Antibody Fv variants against a DUF4440 domain-containing protein

An arginine on a helix sits at the heart of this site, touched by both chains of the antibody Fv. It belongs to the target, a DUF4440 domain-containing protein from Cytophagales. All structures and binding changes here are computed predictions, not measurements.

Target sequence: MRHLLCLIVLLALAQSSMAQTAADRQEVLGILKRQNNDWNAGRVEQFMVGYWPSDSLTFVGKAGITYGYAATLANYKKRYPDRASMGTLAFTILKVDFPGPNVAYVIGKWHLTRPQIGDVGGHFTLLWRKINGRWLIVSDHSS

Starting design: VH: QITLKESGPTLVKPTQTLTLTCTFSGFSLSTIVVGVSWIRQPPGKALEWLALILWDGSTDNNPSLKSRLTVTKDTSKNQVVLTMTNMDPVDTATYYCARTEYGYYFGYWGQGTLVTVSS VL: DIQMTQSPSSLSTSVGDRVTITCRASQGIYFFVAWYQQKPGKAPKLLIYEASKLQSGVASRFSGSGSGTDFTFTISSLQPEDVATYFCQQNFDYPLTFGQGTKLEIK

Numbering is sequential along each chain, and residues without a heavy-chain or light-chain label are the target's. At the start, the light chain covers the helix carrying that arginine, Arg34, while the heavy chain reaches Glu45, Gln46, Val49, Pro53, Tyr69 and Arg134. Each round builds on the running best and is compared with it.

1. Light-chain Asp93Leu replaces a CDR-L3 carboxylate lying near the similarly charged Asp38. The result is a large predicted loss. The Fv can no longer be placed reliably, so the cause is uncertain, but leucine may suit this polar patch poorly despite removing a repulsion.

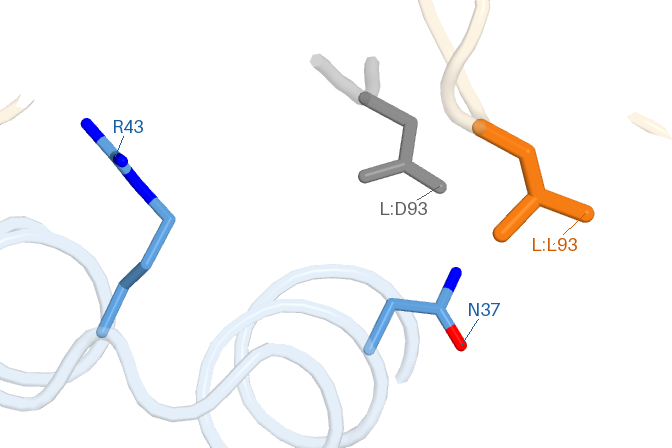
Light-chain Asp93Leu is shown near Asn37 and Arg43, with the old side chain gray, the new one orange and target residues blue. The close-ups each come from a single predicted structure, whose polar contacts are dashed; the text counts only contacts that most of the models share.

2. Heavy-chain Leu54His changes a CDR-H2 side chain resting against Gln46. Predicted binding is greatly reduced. No dependable complex emerges, perhaps because a rigid ring fits badly where leucine sits.

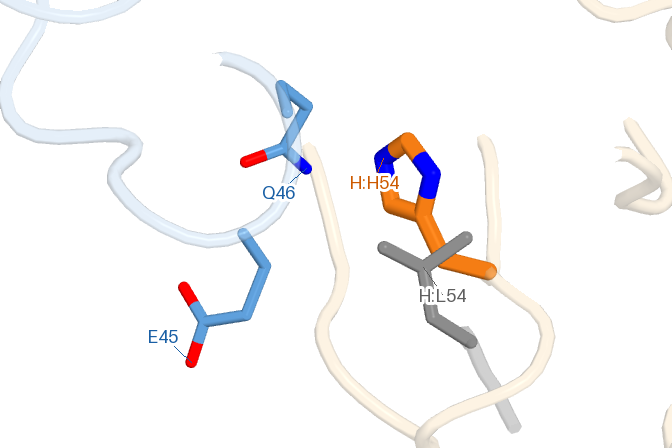
Heavy-chain Leu54His is shown beside Glu45 and Gln46.

3. Light-chain Asn91Glu puts an acid at a CDR-L3 position whose backbone hydrogen-bonds to Arg34. It brings a large predicted gain and becomes the running best. That bond persists, and heavy-chain Tyr104 gains a hydrogen bond to Asp38. Heavy-chain Asp60 loses its packing against Arg43, and heavy-chain Tyr102 loses backbone-mediated bonds to Gly50 and Arg134. Negative charge near Arg34 plausibly helps, although no salt bridge appears.

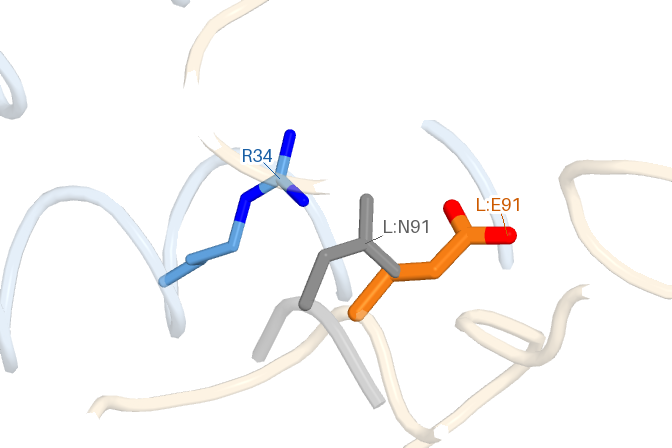
Light-chain Asn91Glu is shown with Arg34.

4. Heavy-chain Val33Arg, Tyr102Asp and Tyr104Gln come together. The valine touches Pro53, the first tyrosine contacts Val49 and hydrogen-bonds to Arg134, and the second lies against Arg34 and bonds to Asp38. The variant is a poorer predicted binder. The new arginine bonds to the backbone of Val49 and Tyr51 but approaches the positive Arg134. The aspartate forms a salt bridge with Arg134, and the glutamine keeps only the Arg34 contact. These polar links may not repay the removal of two aromatic rings, though the effects cannot be separated.

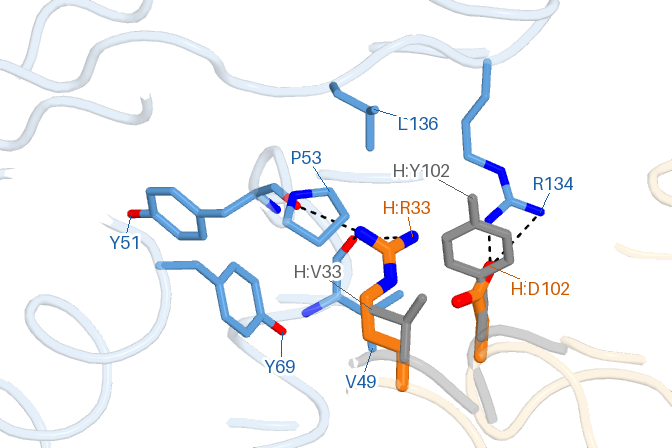
Heavy-chain Val33Arg and Tyr102Asp are shown among Val49, Tyr51, Pro53, Tyr69 and Arg134.

5. Heavy-chain Leu54Thr and Tyr104His accompany light-chain Tyr94Arg. The leucine grazes Glu45 and Gln46, the heavy-chain tyrosine engages Arg34 and Asp38, and the light-chain tyrosine meets Arg43 and Gln46. Predicted binding is essentially unchanged, and the set is not kept. Histidine hydrogen-bonds to Arg34 and Gln46, threonine skims Gln46, and arginine retains its predecessor's partners while bringing positive charge near Arg43. Gains and costs may cancel.

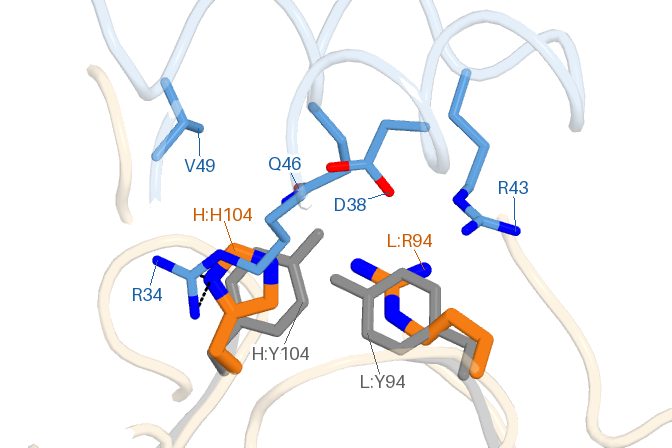
Heavy-chain Tyr104His and light-chain Tyr94Arg are shown with Arg34, Asp38, Arg43 and Gln46.

6. Heavy-chain Leu54Asn swaps the leucine at the edge of Glu45 and Gln46 for an amide of similar size. It is predicted to be harmless, though the running best stays. Asparagine makes the same glancing contacts, suggesting that hydrophobicity matters little here.

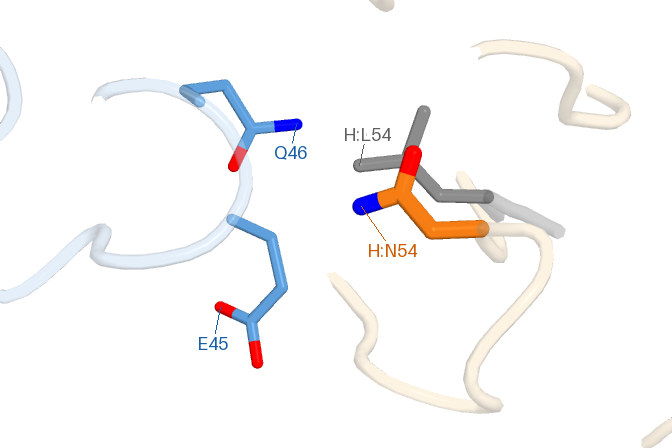
Heavy-chain Leu54Asn is shown next to Glu45 and Gln46.

7. Light-chain Tyr30Ile replaces a CDR-L1 ring lying across Leu29, Gly30 and Lys33. It comes out far behind in the prediction, and its docking is uncertain. Glycine leaves a flat patch on the helix, which a ring probably covers better than a short, branched side chain.

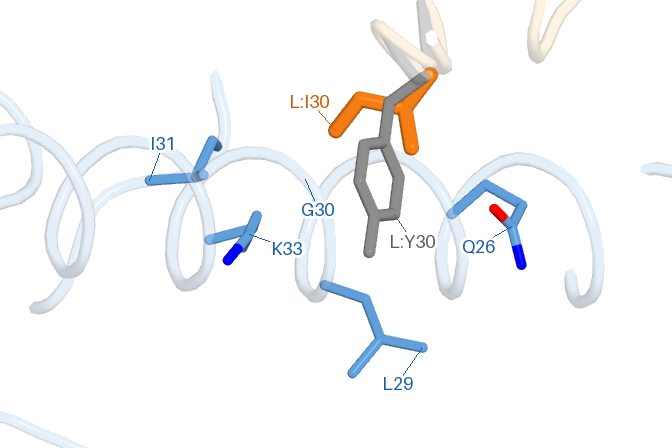
Light-chain Tyr30Ile is overlaid on the earlier design's pose, near Leu29, Gly30 and Lys33.

8. Heavy-chain Leu54Trp places an indole where leucine brushes Glu45 and Gln46. This is predicted to be very harmful, leaving no trustworthy binding geometry. With histidine also disfavored and asparagine tolerated, ring bulk is the likely problem.

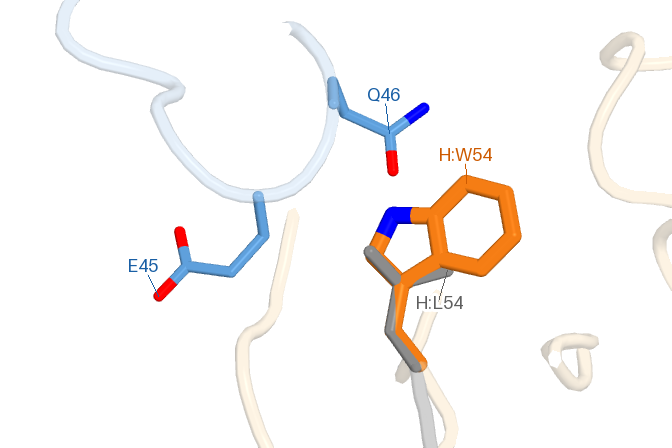
Heavy-chain Leu54Trp is overlaid on the earlier design's pose, beside Glu45 and Gln46.

9. Light-chain Phe31Tyr adds a hydroxyl to the CDR-L1 ring that contacts Glu27. Predicted binding is sharply reduced. Tyrosine still rests against Glu27, so the contacts do not explain the loss.

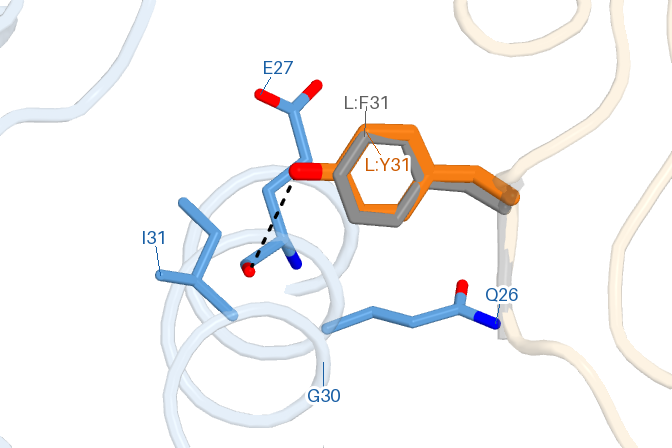
Light-chain Phe31Tyr is shown with Gln26, Glu27, Gly30 and Ile31.

10. Heavy-chain Leu54Trp and Tyr102Leu join light-chain Phe31Pro. The leucine borders Glu45 and Gln46, the tyrosine engages Val49 and Arg134, and the phenylalanine touches Glu27. The combination is a much poorer predicted binder, with no settled placement. The tryptophan alone does comparable damage in round 8, so proline's effect cannot be judged.

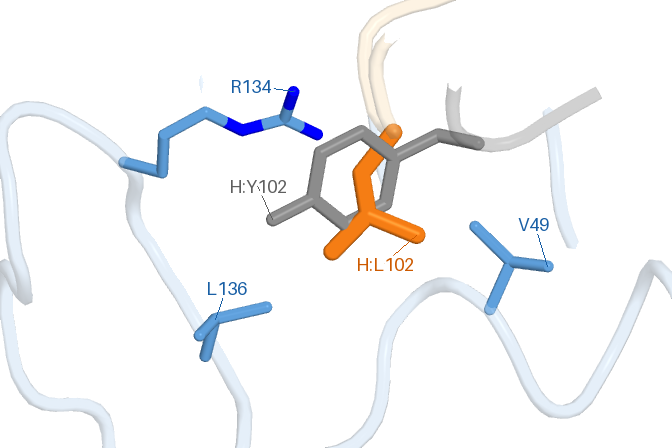
Heavy-chain Tyr102Leu is shown with Val49, Arg134 and Leu136.

11. Light-chain Phe92Asp puts a carboxylate where a CDR-L3 ring leans on Lys33 and Arg34. A large predicted loss follows, and the modelled complex becomes unreliable. The long aliphatic stems of these basic residues probably favor a broad nonpolar partner over a short acid.

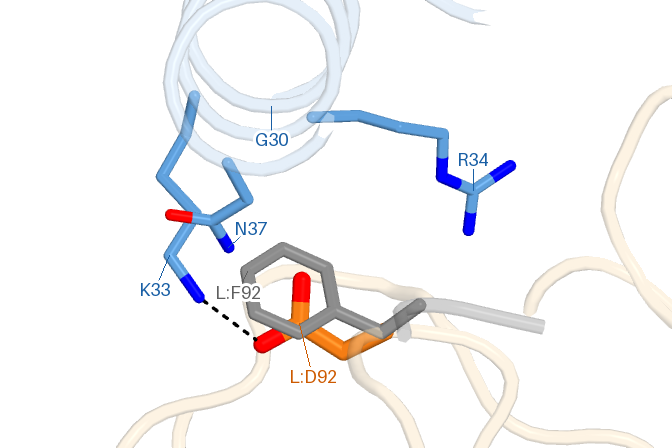
Light-chain Phe92Asp is shown near Gly30, Lys33, Arg34 and Asn37.

12. Heavy-chain Tyr102Leu, now alone, replaces the CDR-H3 ring that contacts Val49 and hydrogen-bonds to Arg134. It is predicted to be strongly harmful. Leucine keeps Val49 but loses Arg134, and heavy-chain Val33 leaves Pro53, although contacts with Arg34 and Asn37 form elsewhere. Reaching Arg134 seems important, consistent with the milder loss in round 4, where aspartate still engages it.

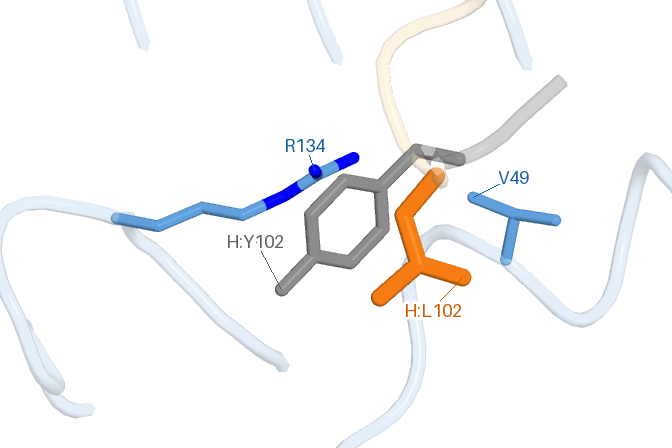
Heavy-chain Tyr102Leu is shown beside Val49 and Arg134.

13. Heavy-chain Leu54Tyr, Asp60Gly and Gly103Asn alter the leucine bordering Glu45 and Gln46, an aspartate salt-bridged to Arg43, and a glycine with no consistent target partner. Predicted binding is greatly reduced, and the interface cannot be read with confidence. Another ring at heavy-chain position 54 is a reasonable suspect, but either other substitution could contribute.

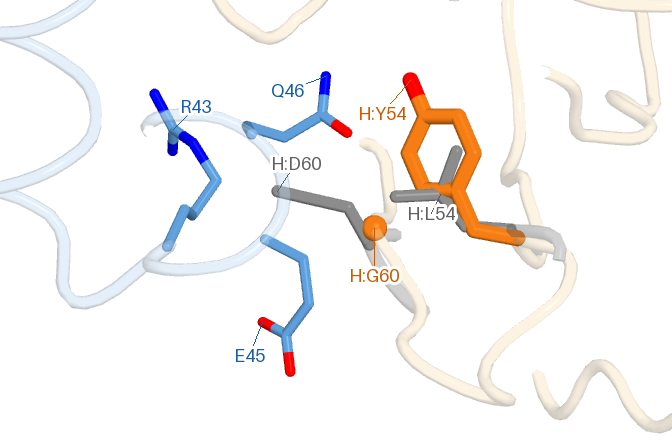
Heavy-chain Leu54Tyr and Asp60Gly are overlaid on the earlier design's pose, with Arg43, Glu45 and Gln46.

14. Heavy-chain Glu101Tyr changes a CDR-H3 residue that makes no lasting contact with the target. It is predicted to be helpful and is carried forward. The tyrosine has no steady partner either, but heavy-chain Trp55 now meets Glu45, and light-chain Glu50 sits near the like-charged Glu27. The benefit is presumably indirect, perhaps through loop shape or reduced negative charge.

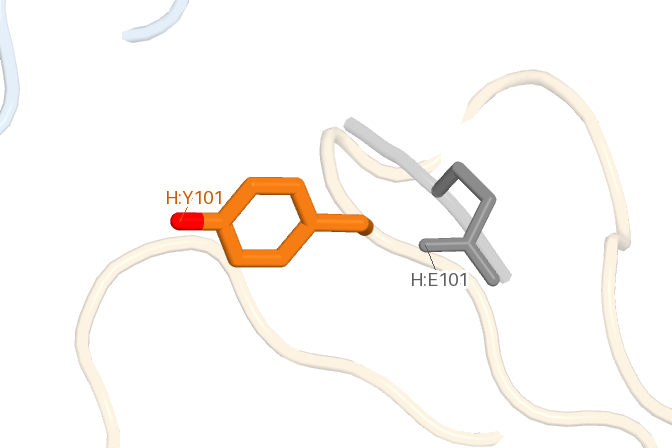
Heavy-chain Glu101Tyr is shown with no target residue close enough to draw.

15. Heavy-chain Ile32Tyr comes with light-chain Tyr30Val and Phe32Glu. The isoleucine touches Tyr69, while the two rings flank Gly30 and together cover Leu29, Ile31, Lys33 and Arg34. The variant falls far behind in the prediction, without a credible docked arrangement. Stripping both rings from the helix is a likely cause, in line with round 7, though no substitution is isolated.

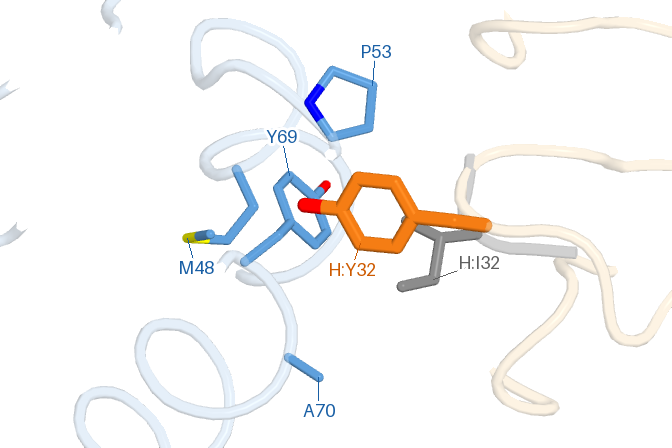
Heavy-chain Ile32Tyr is overlaid on the earlier design's pose, near Met48, Pro53, Tyr69 and Ala70.

16. Heavy-chain Asp56Thr and Asp60Thr are combined with light-chain Phe31Val. The first aspartate pairs with Lys77 but lies against the acidic Glu45, the second pairs with Arg43, and the phenylalanine touches Gln26 and Glu27. The set comes out ahead in the prediction and becomes the running best. The threonines give up those salt bridges and hydrogen-bond to Glu45 and Gln46 respectively, while valine keeps both of the ring's partners. Neighboring binder residues add packing against Pro53, Gln46 and Gln26. Relieving repulsion at Glu45 is an attractive explanation, but the credit belongs to the set.

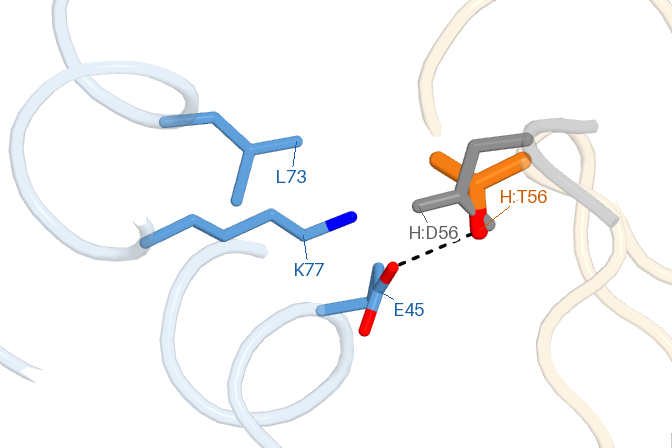
Heavy-chain Asp56Thr is shown with Glu45, Leu73 and Lys77.

17. Heavy-chain Ser58Ala removes a hydroxyl from a CDR-H2 residue touching Glu45. Predicted binding is about the same, and serine is retained. Alanine preserves the contact, and light-chain Asp93 picks up Asn37, so the hydroxyl appears dispensable.

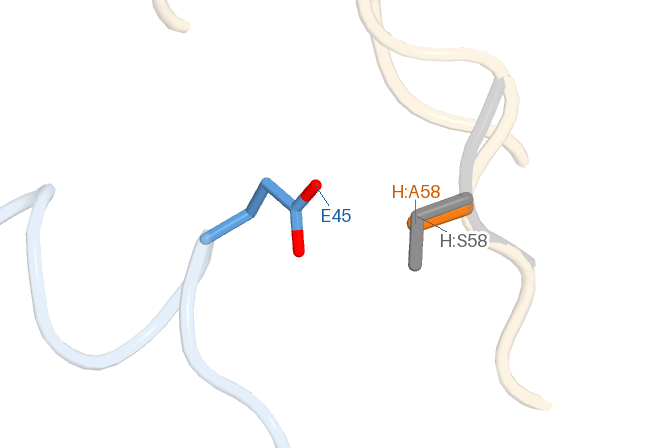
Heavy-chain Ser58Ala is shown beside Glu45.

The overall best is the round 16 design, a far better predicted binder than the start, with a confidently modelled interface. It carries heavy-chain Asp56Thr, Asp60Thr and Glu101Tyr, and light-chain Phe31Val and Asn91Glu.

Final design: VH: QITLKESGPTLVKPTQTLTLTCTFSGFSLSTIVVGVSWIRQPPGKALEWLALILWTGSTTNNPSLKSRLTVTKDTSKNQVVLTMTNMDPVDTATYYCARTYYGYYFGYWGQGTLVTVSS VL: DIQMTQSPSSLSTSVGDRVTITCRASQGIYVFVAWYQQKPGKAPKLLIYEASKLQSGVASRFSGSGSGTDFTFTISSLQPEDVATYFCQQEFDYPLTFGQGTKLEIK

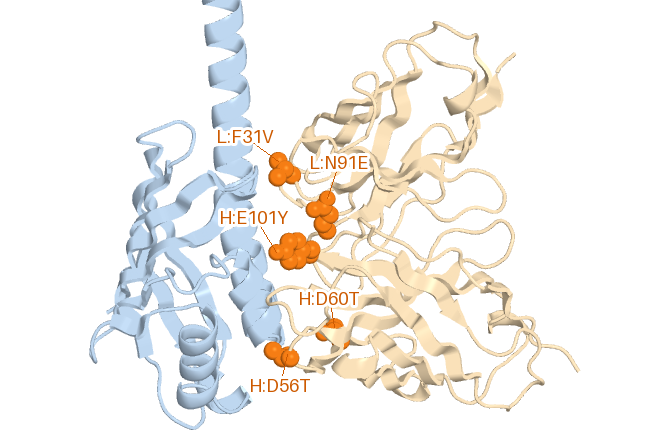
The final complex is shown with the target pale blue, the binder pale orange and side chains that differ from the start as orange spheres.

The predictions favor aromatic cover on the helix from Leu29 to Arg34, supplied by light-chain Tyr30, Phe32 and Phe92, together with glutamate at light-chain position 91. In CDR-H3 they favor heavy-chain Tyr102 against Arg134 and, apparently indirectly, heavy-chain Tyr101. Heavy-chain Tyr104 spans Arg34 and Asp38, although histidine is tolerated there in combination. Heavy-chain Ile32 and Val33 provide nonpolar contact with Pro53 and Tyr69.

Opposite Glu45 and Gln46, the modelled preference is for compact, neutral side chains: leucine or asparagine at heavy-chain position 54, serine or alanine at 58, and threonines at 56 and 60, the latter pair supported only alongside light-chain Val31. The predictions argue against rings at heavy-chain position 54, leucine at heavy-chain 102 or light-chain 93, tyrosine at light-chain 31, and trading a helix-covering ring for an acid merely because basic residues lie nearby.